Target, CD59 glycoprotein isoform X1 from Notolabrus celidotus: MSQTGLSEVFLLATAEKLTTEKTDWGKCSALDCHRCVSKKAGGPCELTVETCNPEKGACAAARFLRAPFGQYQKCMRLEDCEMLQTNSFININCCTEDMCNSF

Starting nanobody, numbered sequentially along its chain: QVQLAESGGGLVQPGGSLRLSCSASGGTSNIFRMGWYRQAPGKQRELVASIYTDSGGTTNYADSVKGRFTISRDNVEKRVYLEMNNLKPEDTAVYYCNALDLFDEYWGQGTQVTVSS

Computed backbone of the complex, before any changes:
């Protein structure tokens, strides 16, 4: 499966007819995300593009809420990103469209 | 710096069982997920099982191992286990312990599991 999926509108098949399954997809290729990692406030990072491994279905943008106030933008598994949304030491946004992880 | 140490790999016949162990040491207080990946020769590394450390211990498994493998943890020592039952030749791989903290991902050196008649 290419990372970003194929979308189809699934219709119930009636007892007498098969309906065409159709999904809308915005992209057939791997998810691309902003990539920048800074382990402290004001730390340098070169903003680049990361093409995600298939298991990483999200782009993350995160800022730490305690010293040294690091931040990152990177590919992440959606479940991991969503787990971090409940953590009080990090403010993290999770999204699933190309390059969506801007601050 | 987190360090991961695996043990428990070996040679076993099909249908057999193994238990892998991984311990984490160093700055482990921010680890939120531990787990196991595997890599067979010529293939990409794949997730086998994972467990989150900050809630009810939610687990995830690759479809190919569901019902045969069980991941569990011991939070006192930041240790995870992978119980592997009904092993098959396709389970042959190097198994790597993996940990995620809030910022970084860590890997063990790997332990070989070989399932062969």
């Amino acid at each position: 499966m290419s990372q970003t999926g194929l979308s189809e509108v699934f219709l119930l098949a009636t007892a007498e007819k098969l309906t065409t399954e159709k999904t809308d997809w915005g992209k057939c290729s791997a998810l691309d995300c902003h990539r920048c990692v800074s382990k402290k406030a004001g730390g340098p990072c070169e903003l680049t593009v990361e093409t995600c491994n298939p298991e990483k279905g999200a782009c993350a943008a995160a800022r730490f809420l305690r010293a040294p106030f690091g931040q990152y933008q990177k590919c992440m598994r959606l479940e991991d990103c969503e787990m971090l949304q409940t953590n009080s030491f990090i403010n993290i946004n999770c999204c699933t469209e190309d390059m969506c992880n801007s601050f | 710096q987190v360090q991961l140490a695996e043990s428990g790999g070996g040679l076993v016949q099909p249908g057999g069982s193994l238990r892998l162990s991984c311990s984490a040491s160093g700055g482990t207080s921010n680890i939120f997920r531990m787990g196991w990946y595997r890599q067979a020769p010529g293939k990409q590394r794949e997730l086998v099982a994972s467990i989150y450390t900050d809630s009810g211990g939610t687990t995830n498994y690759a479809d190919s191992v569901k019902g045969r493998f069980t991941i569990s943890r011991d939070n006192v020592e930041k240790r995870v286990y992978l119980e592997m039952n009904n092993l098959k030749p396709e389970d042959t791989a190097v198994y790597y312990c993996n940990a995620l903290d809030l910022f970084d991902e860590y890997w063990g050196q790997g332990t070989q599991v070989t399932v062969s008649s």

Every structure and outcome here is computed by a prediction model, and nothing was measured in a laboratory.

## Variant 1

What do Asn30→Lys/Tyr52→Asn do to the starting nanobody?

Result: Predicted binding is far weaker, and the start remains the running best. The model cannot place this variant reliably. Binder Asn30 in CDR1 had no lasting contact, whereas Tyr52 in CDR2 lay against Asp80 and Met83 of a target helix and hydrogen-bonded to Asp80. Losing that ring is the likelier cause, though it is not tested alone.

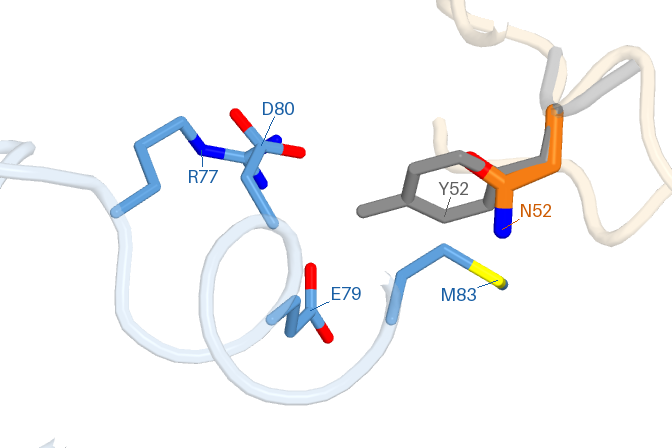
Tyr52→Asn overlaid on the earlier pose near target Asp80 and Met83, with the old side chain gray, the new one orange and target residues blue. In every panel, a dashed line is a polar contact in that particular model; the discussion ignores those that don't recur across predictions.

## Variant 2

How does the start respond to Phe32→Arg/Leu102→Met?

Result: The pair is computed to be highly unfavorable and is dropped. No dependable binding mode emerges. Binder Phe32 in CDR1 had rested on target Asp80 and Leu84, while Leu102 in CDR3 met target Phe64 and made a backbone hydrogen bond to target Tyr72. Arginine may suit the greasy Leu84 surface poorly, but methionine could also contribute.

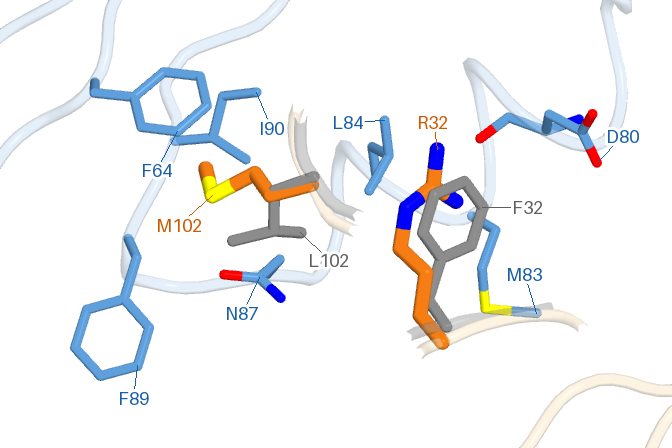
Phe32→Arg/Leu102→Met overlaid on the earlier pose near target Phe64, Asp80 and Leu84.

## Variant 3

What follows from Phe32→Met/Leu100→Asp?

Result: The calculation strongly disfavors this variant, so the start is kept. The geometry of the complex becomes uncertain. Methionine removes the ring that lay on target Leu84. Binder Leu100 in CDR3 only grazed target Asp80, but an aspartate there could bring two negative charges together.

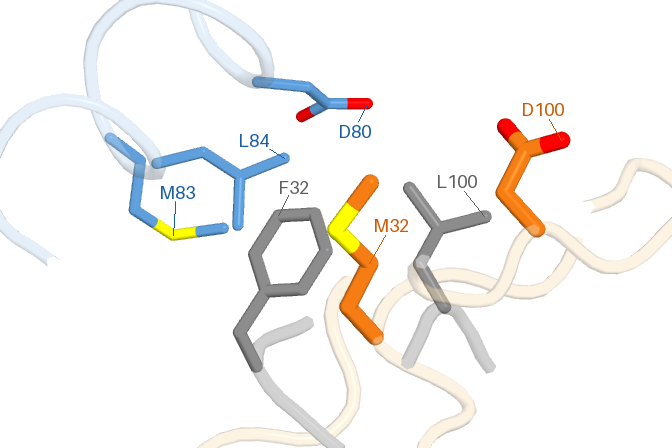
Phe32→Met/Leu100→Asp with target Asp80, Met83 and Leu84.

## Variant 4

How does Asn30→Ser/Leu102→Phe/Asp104→His compare with the start?

Result: It is inferior by the score and is set aside. Binder Phe102 reaches further than leucine, adding target Leu84, Asn87 and Phe89 to Phe64. However, binder His104 gives up the aspartate's salt bridge to target Lys39, and binder Phe103 loses touch with target Lys39 and Gly70. Position 30 still has no steady partner. The losses along CDR3 may outweigh the larger ring's gains.

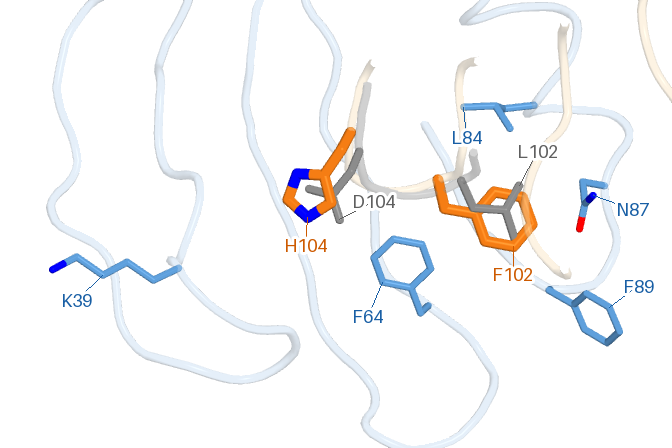
Leu102→Phe/Asp104→His with target Lys39, Phe64, Leu84, Asn87 and Phe89.

## Variant 5

What is the effect of Phe32→Lys/Leu102→His?

Result: The pair is predicted to be very damaging, and the start stands. The model finds no convincing arrangement. Two hydrophobic binder residues, which faced target Leu84 and Phe64, become charged or polar, plausibly a poor match for those partners. Their separate effects are unknown.

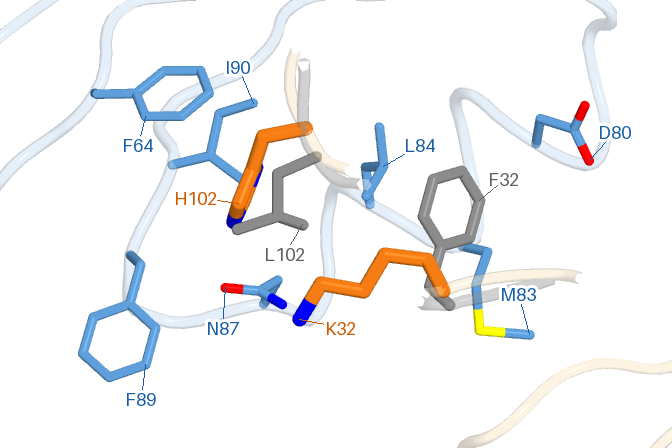
Phe32→Lys/Leu102→His overlaid on the earlier pose near target Phe64, Leu84 and Phe89.

## Variant 6

How does the start fare with Tyr52→Asp/Leu102→Asn?

Result: Predicted binding is much weaker, and neither substitution is kept. The binder's placement is unresolved. Aspartate would put a negative charge where binder Tyr52 hydrogen-bonded to the acidic target Asp80, and asparagine offers target Phe64 less nonpolar surface than leucine did. Either could explain the drop.

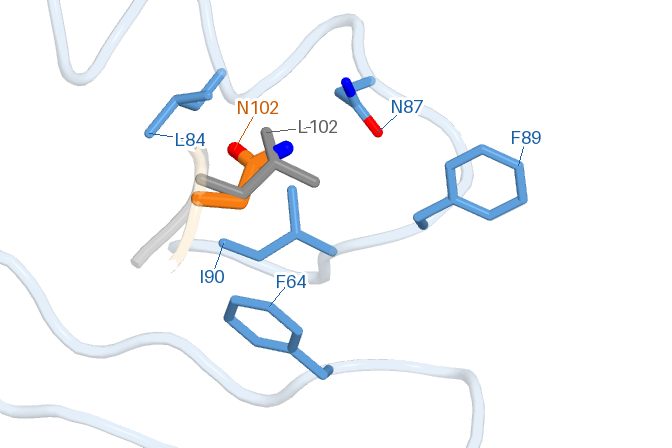
Leu102→Asn overlaid on the earlier pose near target Phe64, Leu84 and Phe89.

## Variant 7

What happens with Gly56→Ala/Phe103→Trp?

Result: The pair is computed to be highly favorable and becomes the running best. Binder Trp103 in CDR3 keeps all of phenylalanine's partners: target Val37, Ser38, Lys39, Phe64, Gly70, Gln71 and Tyr72, plus a backbone hydrogen bond to target Lys74. Binder Phe32 now also meets target Met83, while position 56 in CDR2 has no stable contact before or after. The larger indole may fill this mostly strand-lined site better, although an indirect effect of alanine cannot be excluded.

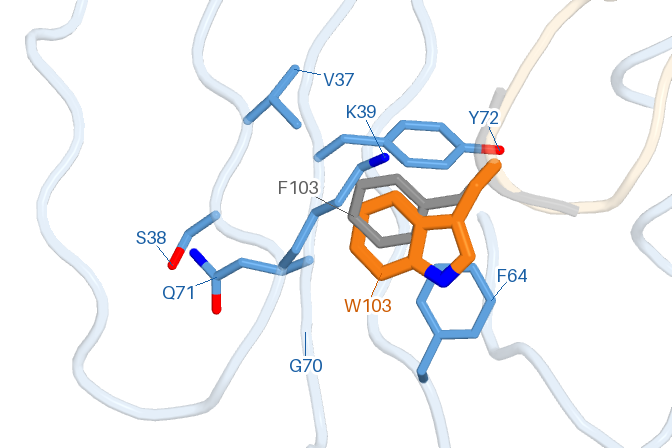
Phe103→Trp with target Val37, Ser38, Lys39, Phe64, Gly70, Gln71 and Tyr72.

## Variant 8

What do Phe32→Tyr/Arg33→Asn/Asp104→Gln do to the running best?

Result: They are disfavored by the calculation and discarded. The binder adopts a different pose, with Tyr32 leaving the target helix for target Phe64 and Pro68. Binder Arg33 and Asp104 had formed salt bridges to target Asp80 and Lys39, but their replacements only brush the surface, at Asn87 and Phe89 and at Lys74 respectively. Those charge pairs may have helped set the orientation.

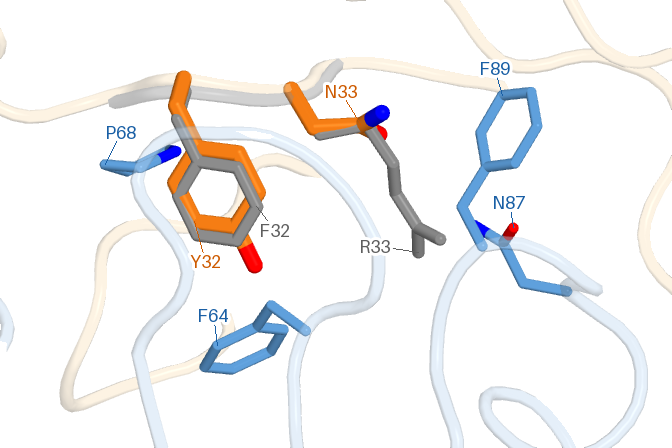
Phe32→Tyr/Arg33→Asn near target Phe64, Pro68, Asn87 and Phe89, with the old binder overlaid on the new pose.

## Variant 9

Where do Ser50→Asp/Asp104→Trp leave the design?

Result: They are predicted to be tolerated, with essentially no change, and the running best stays. Binder position 50 in CDR2, previously without a steady partner, gains a salt bridge to target Arg77. Binder Trp104 trades the salt bridge with target Lys39 for contact with target Lys40 and Ala41. Binder Trp103 also gains Ala41 but leaves Val37, Ser38 and Lys39. Gains and losses appear to cancel.

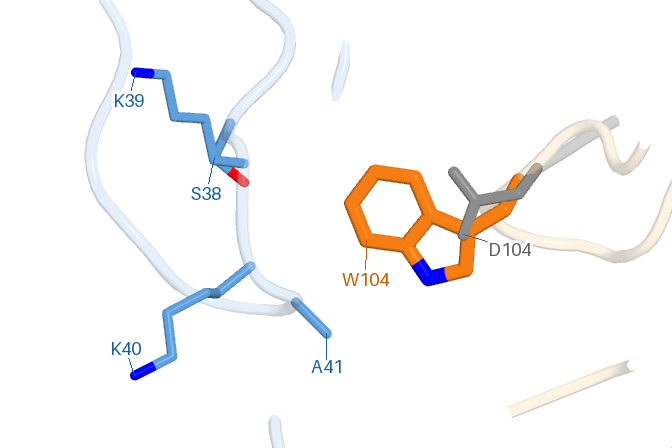
Asp104→Trp with target Ser38, Lys39, Lys40 and Ala41.

## Variant 10

How does Leu100→Val/Leu102→Tyr compare with the running best?

Result: It is superior by the score, and both substitutions are carried forward. Binder Tyr102 retains leucine's contacts, extends to target Leu84, Phe89 and Ile90, and hydrogen-bonds to target Asn87. Binder Val100, like leucine, only skims target Asp80. Binder Ser50 and Arg33 gain contacts with target Arg77, while binder Phe32 loses target Met83. Tyrosine is the probable contributor, since its ring and hydroxyl suit a hydrophobic patch with a polar edge.

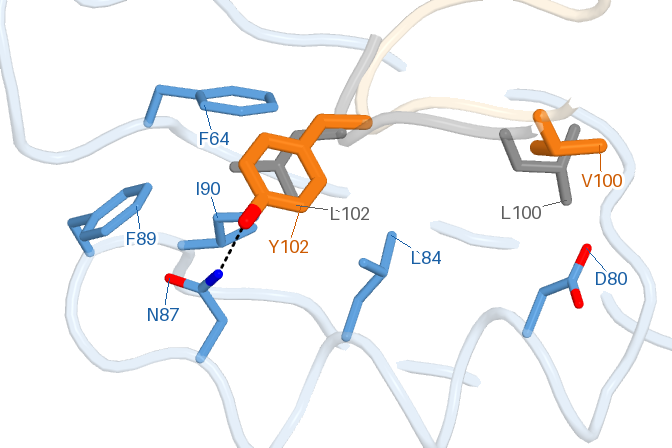
Leu100→Val/Leu102→Tyr with target Phe64, Asp80, Leu84, Asn87, Phe89 and Ile90.

## Variant 11

What comes of Tyr52→Met/Asp104→Gly?

Result: Predicted binding is far weaker, and variant 10 remains the running best. Binder Tyr52 had covered target Glu79, Asp80 and Met83, whereas methionine makes only marginal contact with Met83. Binder Gly104 cannot form the salt bridge to target Lys39. Hydrogen bonds from binder Ser50 to target Arg77 and from binder Asn60 to target Glu79 also vanish, suggesting a loosened hold around the helix.

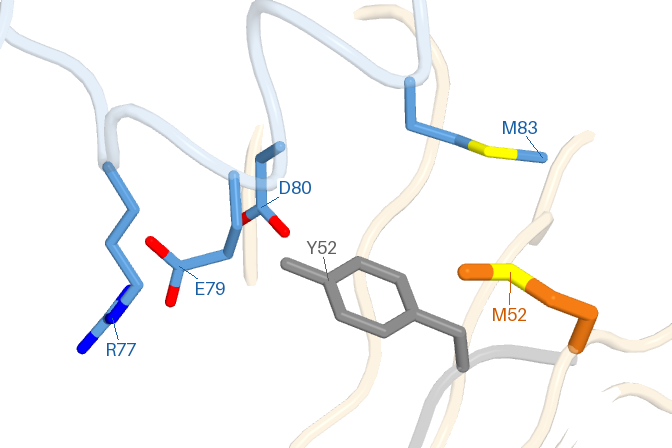
Tyr52→Met with target Arg77, Glu79, Asp80 and Met83.

## Variant 12

What is the outcome of Ser29→Phe/Asp54→Asn/Tyr102→Ile?

Result: The set is computed to be unfavorable and is not retained. Binder Ile102 still meets target Phe64 and Leu84, but misses Phe89, Ile90 and the hydrogen bond to Asn87. In CDR2, Asn54 touches target Met83 more lightly than aspartate did, and position 29 in CDR1 has no lasting partner either way. Isoleucine's shorter reach is a plausible cause.

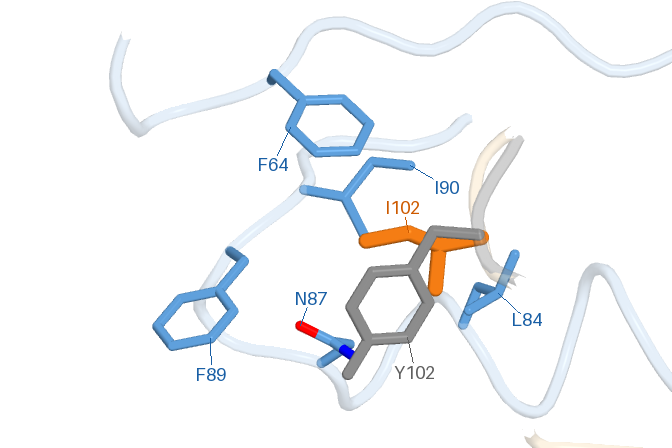
Tyr102→Ile with target Phe64, Leu84, Asn87, Phe89 and Ile90.

## Variant 13

How does the running best respond to Tyr102→Ser/Trp103→Gly?

Result: The pair is predicted to be severely damaging and is dropped. No trustworthy complex is obtained. The two binder rings had spanned the target from Val37 and Lys39 across Phe64 to Ile90. Serine and glycine could keep the backbone hydrogen bonds in principle, but can hardly cover that surface.

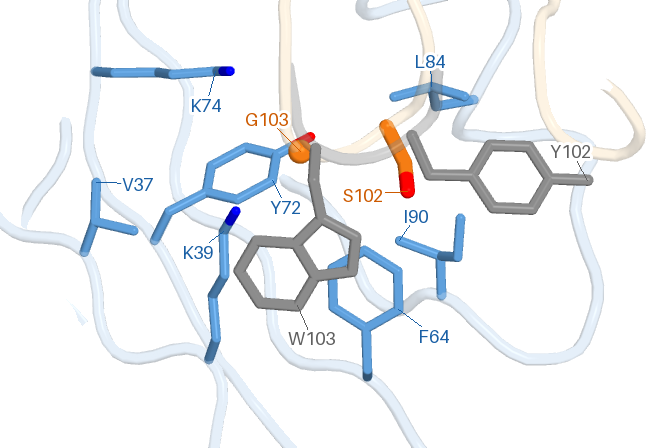
Tyr102→Ser/Trp103→Gly overlaid on the earlier pose near target Val37, Phe64, Tyr72 and Ile90.

## Variant 14

What do Ser29→Asp/Ser50→Ala/Tyr52→Phe bring?

Result: They are predicted to be advantageous, and all three enter the running best. Binder Phe52 still lies against target Glu79, Asp80 and Met83, without tyrosine's hydrogen bonds to Asp80, so the ring seems to matter more than the hydroxyl. Binder Ala50 loses serine's hydrogen bond to target Arg77, which now forms a salt bridge with binder Glu105. Binder Asp29 finds no steady partner. The new charge pair may help, but the contacts do not clearly explain the gain.

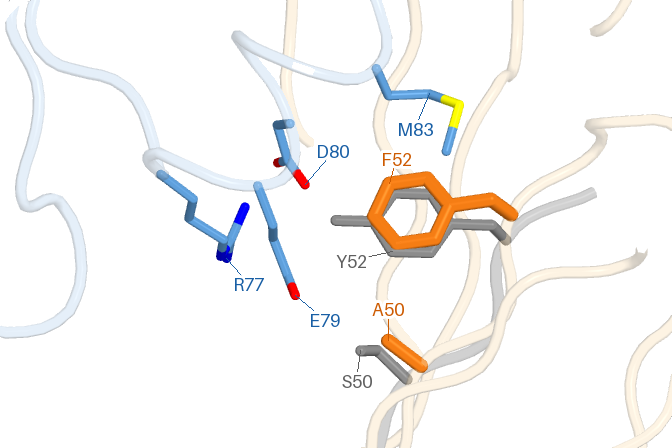
Ser50→Ala/Tyr52→Phe with target Arg77, Glu79, Asp80 and Met83.

## Variant 15

What follows from Arg33→Asp/Phe52→His?

Result: The variant is far inferior by the score, and variant 14 stays. The binder docks differently, with Asp33 at target Asn87 and Phe89, and His52 at target Arg66, Ala67 and Phe89. Binder Arg33 had formed salt bridges to target Glu79 and Asp80, despite lying near the like-charged Arg77. Reversing its charge probably repels that acidic pair, and histidine may be a poor substitute for the phenyl ring.

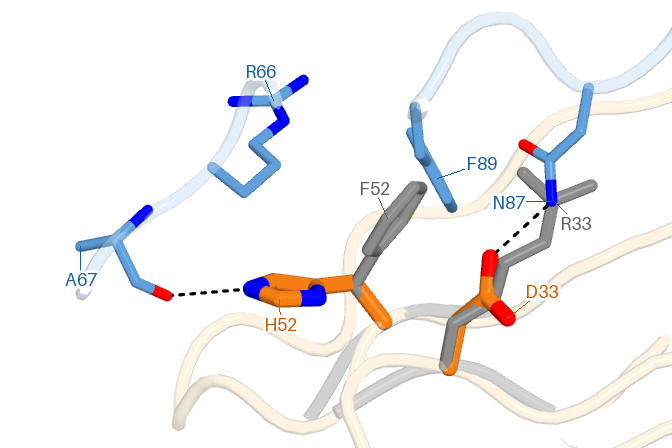
Arg33→Asp/Phe52→His near target Arg66, Ala67, Asn87 and Phe89, with the old binder overlaid on the new pose.

## Variant 16

How does the running best fare with Phe32→Ile/Arg33→Tyr?

Result: Predicted binding is weaker, and the pair is not adopted. The pose changes, with binder Ile32 moving from the target helix to target Phe64. Binder Tyr33 takes up contact with target Met83 and Leu84 and hydrogen-bonds to Asp80. That neutral bond may not make up for arginine's salt bridges.

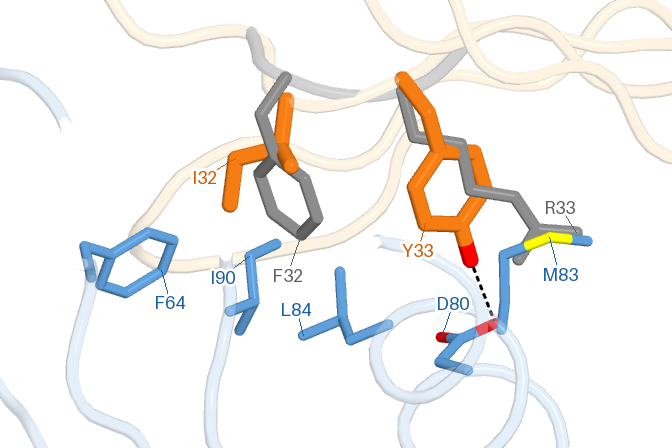
Phe32→Ile/Arg33→Tyr near target Phe64, Asp80, Met83 and Leu84, with the old binder overlaid on the new pose.

## What this target wants

Variant 14 is the overall best, with a confidently modelled interface and far stronger predicted binding than the start. It carries Ser29→Asp/Ser50→Ala/Tyr52→Phe/Gly56→Ala/Leu100→Val/Leu102→Tyr/Phe103→Trp.

Final sequence: QVQLAESGGGLVQPGGSLRLSCSASGGTDNIFRMGWYRQAPGKQRELVAAIFTDSAGTTNYADSVKGRFTISRDNVEKRVYLEMNNLKPEDTAVYYCNAVDYWDEYWGQGTQVTVSS

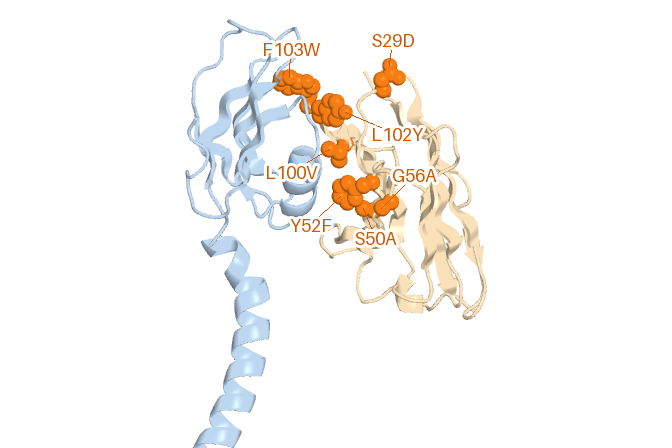
The final complex, with the target pale blue, the binder pale orange and side chains that differ from the start as orange spheres.

The predictions favor two large aromatics in CDR3: Trp103 across the target surface from Val37 to Tyr72, and Tyr102 against target Phe64, Leu84, Phe89 and Ile90, with a hydrogen bond to Asn87. On the target helix, they favor phenyl rings at binder positions 32 and 52, and Arg33 facing the acidic Glu79 and Asp80.

Acidic binder residues suit the basic target loops, with Asp104 at Lys39 and Glu105 at Lys56 and Arg77, although Asp104 is replaced without net cost in one variant. The binder framework adds hydrogen bonds from Tyr37 to target Glu55 and Arg77, and from Asn60 to target Glu79.

The calculations argue against small or charged replacements for the four rings, against losing the positive charge at binder position 33, and against acids facing target Asp80. Because every variant combines substitutions, these preferences for individual positions remain inferences.